Scientist: The target is the molybdopterin molybdenumtransferase MoeA from a Planctomycetales bacterium: MTHDQAKRLFRKAVECLVDEGGPVKERLLIAYASQLSRIAPSELPPKMVSGFDGFQVKLGQDEVVGDRGNAAAEIAKMSDAEASDIARAVFAMFCDLHDIE

The starting binder is a nanobody of 118 residues: QVQLVESGGGLVQPGGSLRLSCVASGFSSFFDVINWFRQAPGKEREFVAGVNLPNGNAYYADSVKGRFTVSRDDAKNTVYLQMNSLKPEDTGVYYCKRYDYSRNLRLWGQGTQVTVSS

How does it sit on the target?

Colleague: It lies across a helical surface. Numbering each chain sequentially, without an antibody scheme, Phe31 in CDR1 and Tyr101 in CDR3 cover a largely nonpolar patch around the target's Ala89 and Met93. The binder's Asn35 hydrogen-bonds to target Ser50 and the Lys47 backbone, while framework Phe37 and Phe47 rest against that lysine. CDR2 meets the target around Asp53, and CDR3's Arg106 pairs with target Asp96. All structures and effects here come from comparing computed models, and none is measured.

Scientist: What happens in the first trial, Ser102Ile?

Colleague: It is predicted to be harmless, with no real gain, so the starting design remains the parent sequence, the one that further substitutions build on. Isoleucine touches target Asp85 as serine does, but the backbone hydrogen bond to target Arg88 disappears.

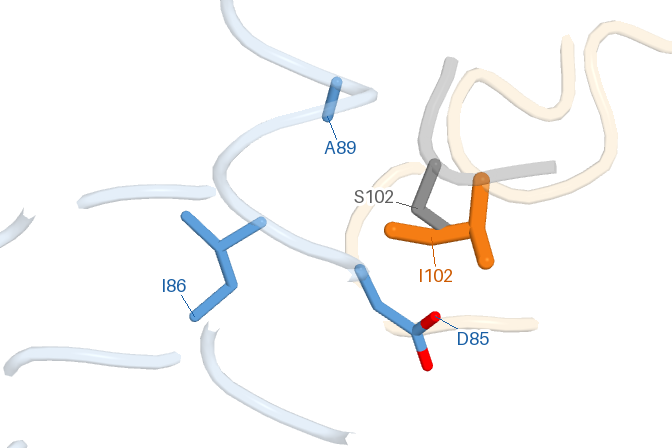
Ser102Ile, with the old side chain in gray, the new one in orange, and target Asp85, Ile86 and Ala89 in blue. Only one of the repeated predictions is pictured each time, with dashes for its possible hydrogen bonds; the text follows the consensus of the predictions, so the two can differ.

Scientist: And Phe30Leu/Tyr59Phe/Ser102Ile?

Colleague: That combination is predicted to bind more tightly and becomes the parent sequence. Leu30 keeps target Lys58 but lets go of Val57. Phe59 still lies against target Val49, Ser50 and Asp53, without the hydroxyl that bonded to the aspartate, and Ile102 behaves as before. Binder Asn55 also leaves target Val57, and Tyr101 loses its hydrogen bond to target Asp96. These losses do not explain the gain, and no single substitution can take the credit.

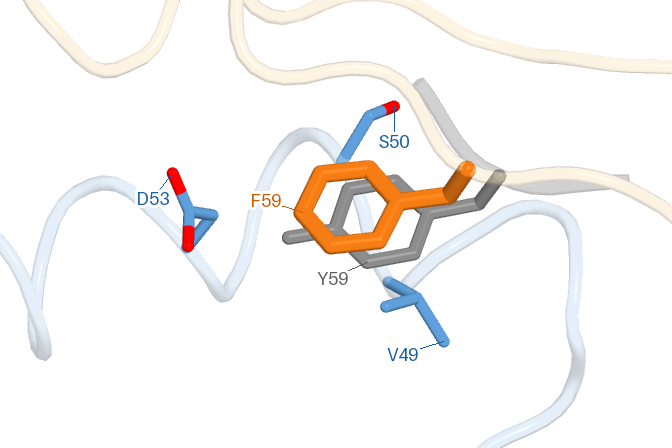
Tyr59Phe beside target Val49, Ser50 and Asp53.

Scientist: What does Asn52Ser do in CDR2?

Colleague: Predicted binding hardly changes, and the parent sequence stays. Asparagine hydrogen-bonds to the backbone of target Ser50, which the shorter serine only grazes. That bond may be dispensable, or offset by binder Asn55 returning to target Val57.

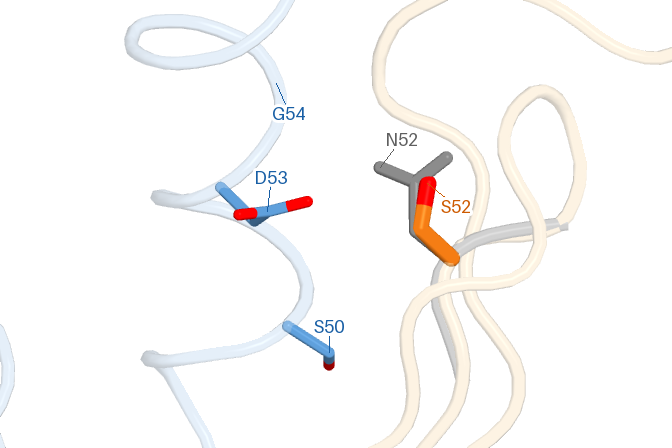
Asn52Ser near target Ser50, Asp53 and Gly54.

Scientist: How about Phe31Tyr/Tyr101Gln/Arg106Ser?

Colleague: It is predicted to be very harmful and is dropped. The variant cannot be placed reliably, so its contacts are unknown. In the parent sequence, the two rings cover the nonpolar patch and Arg106 forms a salt bridge with target Asp96. Adding polarity over the patch while removing that charge is plausibly too much.

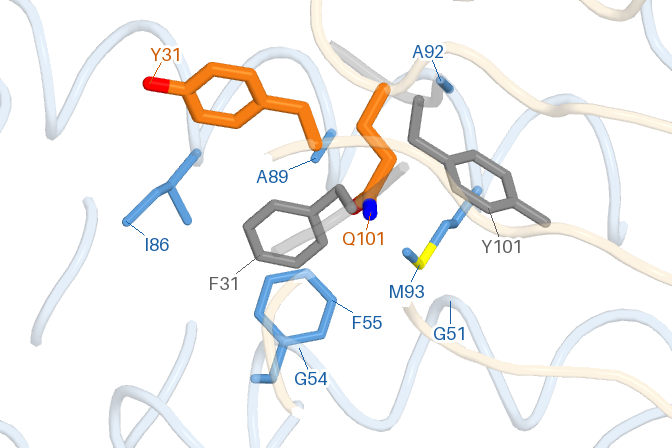
Phe31Tyr and Tyr101Gln laid onto the earlier design's pose, with target Phe55, Ala89, Ala92 and Met93.

Scientist: And Leu30Asn/Phe31Tyr/Ile102Met?

Colleague: This one is predicted to bind more weakly. Asn30 loses target Lys58 and only brushes Gly54, while Tyr31 keeps most of the patch but loses target Met93. Met102 stays against target Asp85, and Tyr101 regains its bond to target Asp96. A hydroxyl in nonpolar surroundings could be the cost, though this trial does not isolate it.

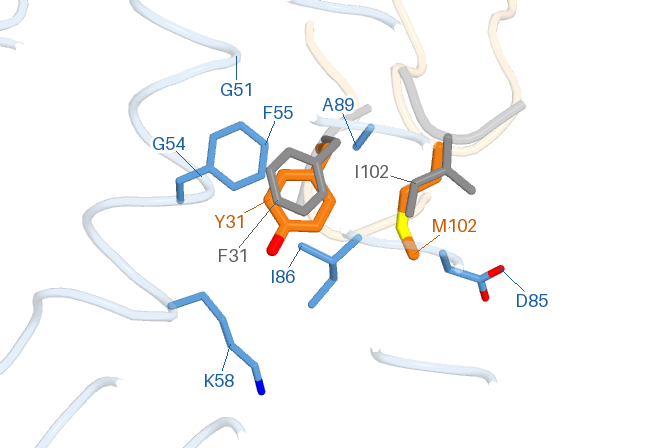
Phe31Tyr and Ile102Met with target Phe55, Asp85, Ile86 and Ala89.

Scientist: What about Ile102Trp?

Colleague: Much weaker binding is predicted, so isoleucine stays. Tryptophan keeps the contact with target Asp85 and adds a hydrogen bond to it, and binder Tyr101 bonds to target Asp96. The contacts do not account for the loss, although the bulky ring may be hard to accommodate.

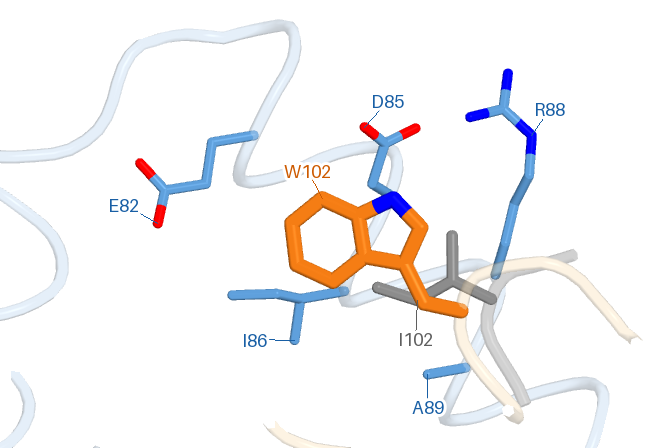
Ile102Trp among target Glu82, Asp85, Ile86 and Arg88.

Scientist: What does Phe31His do by itself?

Colleague: It is predicted to be harmful. Histidine still meets target Gly54, Phe55 and Ala89 but no longer reaches Ile86 or Met93. This suggests that the patch prefers phenylalanine's larger, more hydrophobic ring, which is retained.

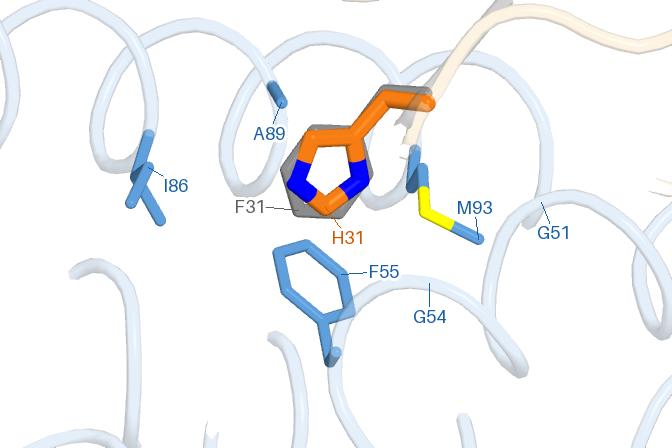
Phe31His facing target Gly54, Phe55, Ile86, Ala89 and Met93.

Scientist: And Leu30Phe, restoring the starting residue?

Colleague: The reversal is predicted to be harmless, and the parent sequence keeps leucine. Phenylalanine touches target Val57 as well as Lys58, and binder Asn55 also recovers that valine. Leucine therefore seems unnecessary for the earlier gain.

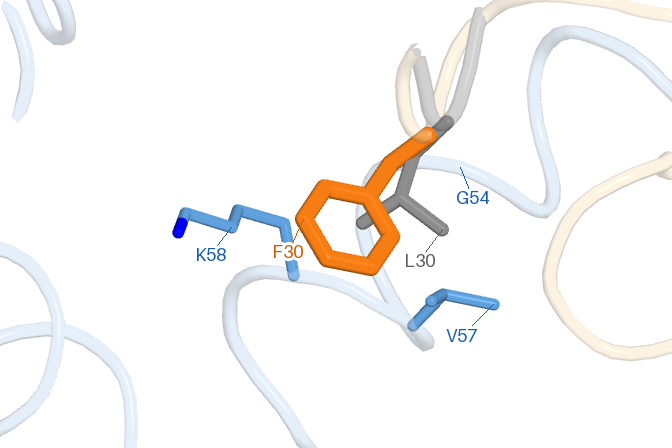
Leu30Phe beside target Gly54, Val57 and Lys58.

Scientist: How does Val51Ile/Phe59Ser/Tyr101Val fare?

Colleague: It is predicted to bind far more weakly. Val101 keeps target Ala89 and Ala92 but loses Gly51 and Met93. Ser59 keeps target Val49, loses Asp53 and hydrogen-bonds to Ser50. The backbones of binder Gly50 and Ile51 also bond to that serine, while Asn35 stops doing so. The new polar contacts probably cannot replace the surface that two aromatic rings covered.

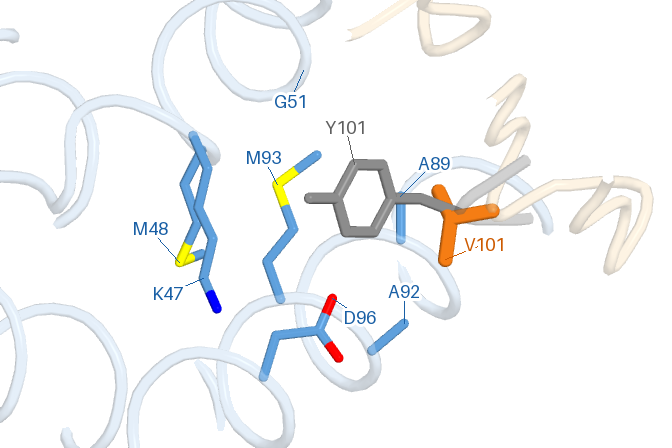
Tyr101Val with target Gly51, Ala89, Ala92 and Met93.

Scientist: What about Gly50Ile?

Colleague: That substitution is predicted to be very harmful. The binder's glycine scarcely meets target Ser50, whereas isoleucine presses on both Ser50 and Lys47. Binder Asn57 and Tyr101 gain hydrogen bonds, but Asn35 loses its bond to target Ser50, Phe37 leaves target Lys47, and Phe59 leaves target Asp53. The added bulk seems to pry its neighbors away.

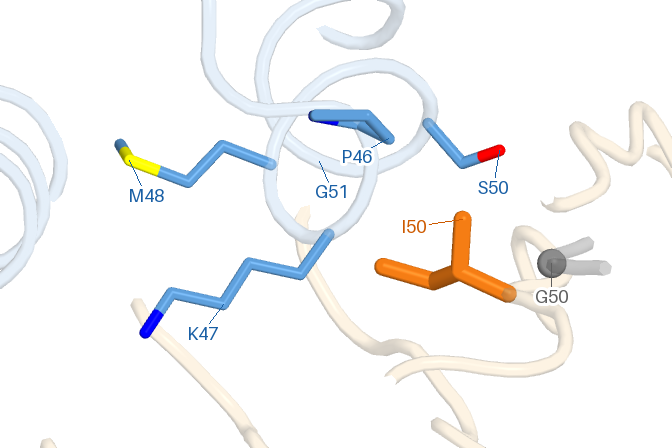
Gly50Ile near target Pro46, Lys47 and Ser50.

Scientist: And Phe31Leu/Asn35Phe/Gly50Ala?

Colleague: Far weaker binding is predicted, with no dependable placement of the nanobody. Phenylalanine cannot make Asn35's side-chain hydrogen bonds to target Lys47 and Ser50, alanine adds bulk nearby, and leucine offers the nonpolar patch less surface. Any of these could contribute.

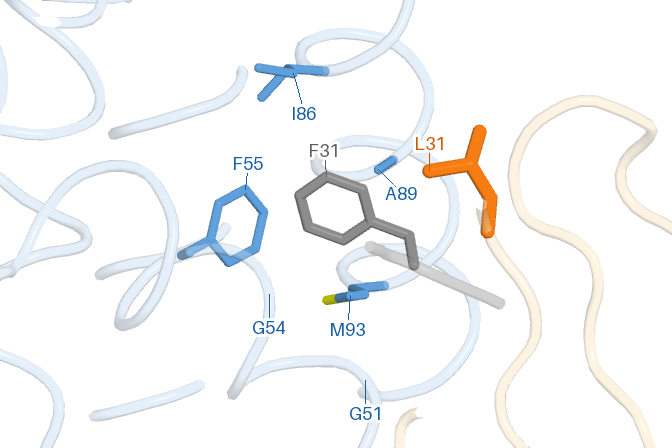
Phe31Leu laid onto the earlier design's pose, with target Phe55, Ile86, Ala89 and Met93.

Scientist: What does Tyr99Arg do in CDR3?

Colleague: It is predicted to be helpful and joins the parent sequence. Tyrosine touches target Asp96 and hydrogen-bonds to it, whereas arginine forms a salt bridge there, alongside binder Arg106. With only this residue changed, better charge pairing is the likely reason.

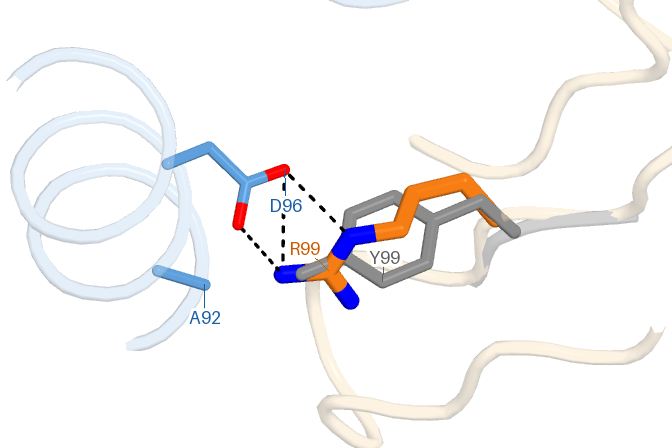
Tyr99Arg beside target Ala92 and Asp96.

Scientist: And Gly50Arg?

Colleague: It is predicted to be very harmful, so glycine stays. No reliable complex emerges to show new contacts. As with isoleucine, the likely trouble is a lack of room for a large side chain next to target Ser50.

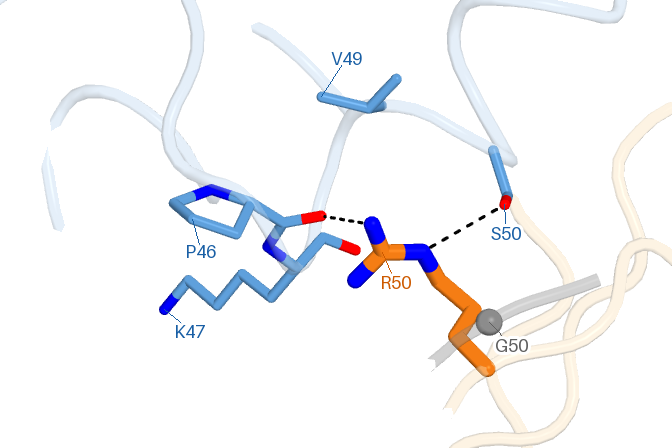
Gly50Arg with target Pro46, Lys47, Val49 and Ser50.

Scientist: How about Leu30Met/Phe31Met/Asn35His?

Colleague: This variant is predicted to bind much more weakly. Met31 loses target Gly54 and Ile86, and His35 keeps the bond to the target's Lys47 backbone but loses the one to Ser50. Binder Met30 and Ile102 pick up target Ile86, and Tyr101 engages target Asp96. Those additions apparently cannot make up for the changes at 31 and 35, whose effects are not separable here.

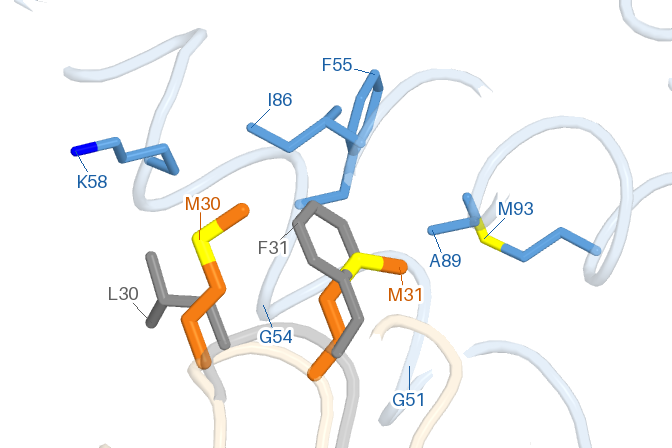
Phe31Met and Leu30Met with target Gly54, Phe55, Lys58, Ile86 and Met93.

Scientist: What happens with Asn57Asp?

Colleague: It is predicted to be harmless, though it is not carried forward. Aspartate still touches target Asp53, but a hydrogen bond gives way to neighboring negative charges. The contacts do not explain why that costs so little.

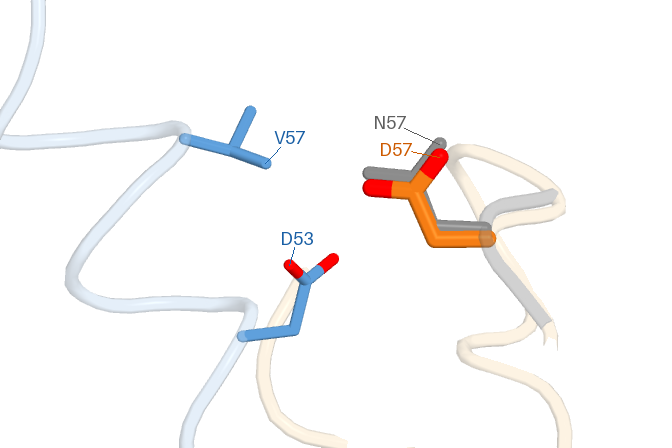
Asn57Asp near target Asp53 and Val57.

Scientist: And Leu30Pro/Phe31Leu/Val33Thr?

Colleague: Predicted binding is about level, leaving the parent sequence unchanged. Pro30 holds target Lys58, and Thr33 holds target Ser50. Leu31 keeps target Gly54, Phe55 and Met93 while losing Ile86 and Ala89, and binder Tyr101 gains contact with target Asp96, including a hydrogen bond. In this company, hydrophobic leucine seems an adequate stand-in for the ring.

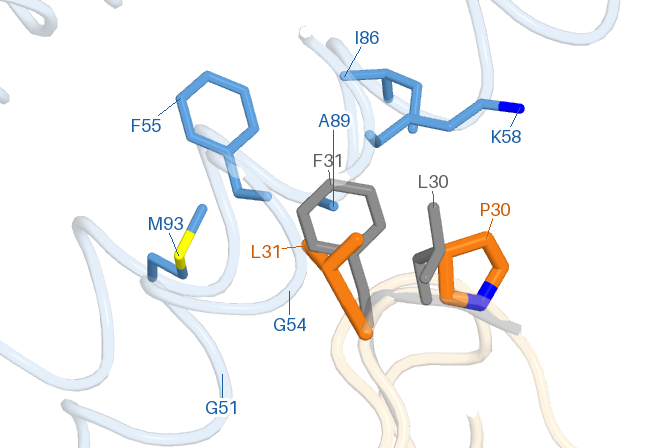
Phe31Leu and Leu30Pro with target Gly54, Phe55, Lys58 and Met93.

Scientist: What does Tyr101Arg do?

Colleague: It is predicted to be strongly harmful. Arginine gains a salt bridge with target Asp96 and still touches Ala89, Ala92 and Met93, but loses Gly51. With binder Arg99 and Arg106 already at that aspartate, more charge may add little, while the nonpolar patch loses a flat ring.

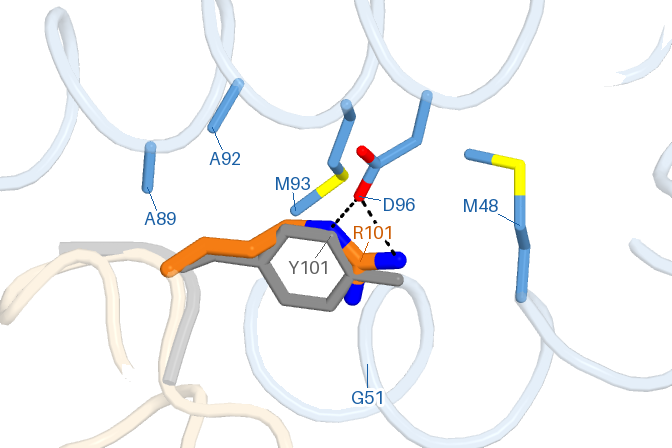
Tyr101Arg among target Gly51, Ala89, Ala92, Met93 and Asp96.

Scientist: How about Phe59His?

Colleague: Little change in binding is predicted, and phenylalanine stays. Histidine keeps target Val49 and Ser50 but loses Asp53. The backbones of binder Gly50 and Val51 bond to target Ser50 in place of Asn35, and Leu30 reaches target Val57. This position seems to accept a more polar ring.

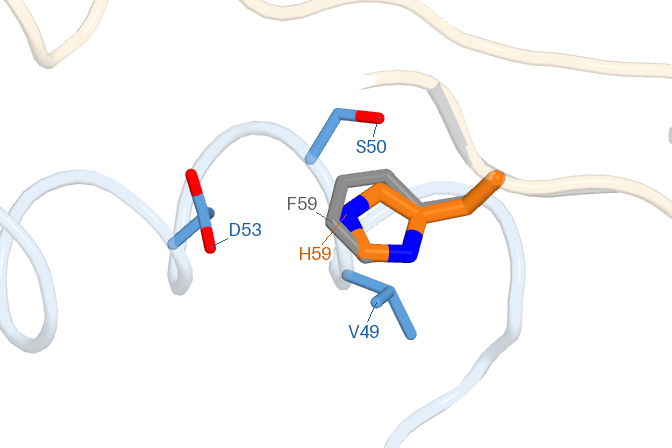
Phe59His beside target Val49, Ser50 and Asp53.

Scientist: And Tyr101Phe?

Colleague: Removing the hydroxyl is predicted to be harmless, with no gain to carry forward. Phenylalanine covers the same target residues, Gly51, Ala89, Ala92 and Met93, and binder Leu30 picks up target Val57. The ring appears to be what matters.

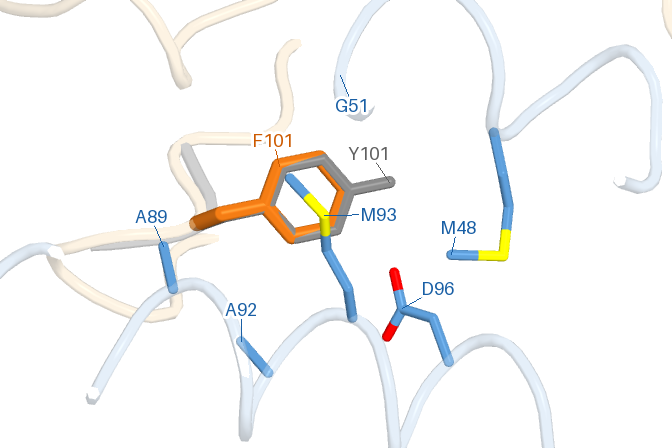
Tyr101Phe with target Gly51, Ala89, Ala92, Met93 and Asp96.

Scientist: Which design comes out best overall?

Colleague: The one carrying Phe30Leu/Tyr59Phe/Tyr99Arg/Ser102Ile, which has a confidently modelled interface and is predicted to bind far more tightly than the start: QVQLVESGGGLVQPGGSLRLSCVASGFSSLFDVINWFRQAPGKEREFVAGVNLPNGNAFYADSVKGRFTVSRDDAKNTVYLQMNSLKPEDTGVYYCKRRDYIRNLRLWGQGTQVTVSS

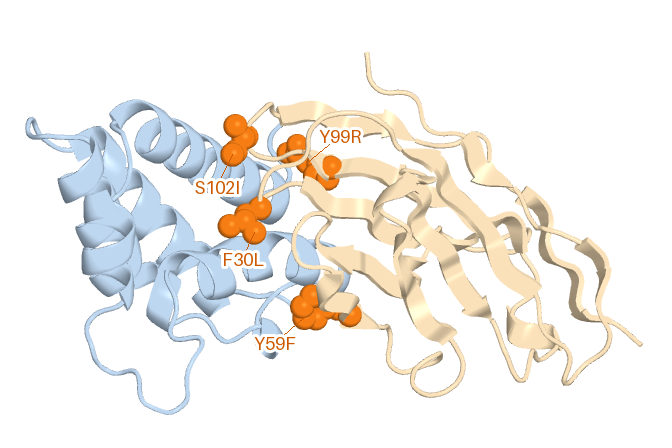
The final complex, with the target in pale blue, the binder in pale orange, and side chains that differ from the start as orange spheres.

Scientist: So what does this target want from a binder?

Colleague: The predictions favor hydrophobic cover for the target's patch around Gly51, Phe55, Ala89 and Met93. That means tyrosine or phenylalanine at binder position 101 and phenylalanine at 31, where leucine passes in one combination. They favor arginine at 99, beside Arg106, to meet target Asp96. Near target Lys47 and Ser50, they favor keeping the binder's Gly50 and probably Asn35, although Asn35 and Arg106 are only ever changed alongside other residues. Binder positions 30, 52, 57 and 59 allow some variation.

They argue against bulk at binder position 50, tryptophan at 102, polar replacements at 31 and loss of the ring at 101. An extra hydrogen bond or salt bridge is not expected to help if it sacrifices the fit of the nonpolar surfaces.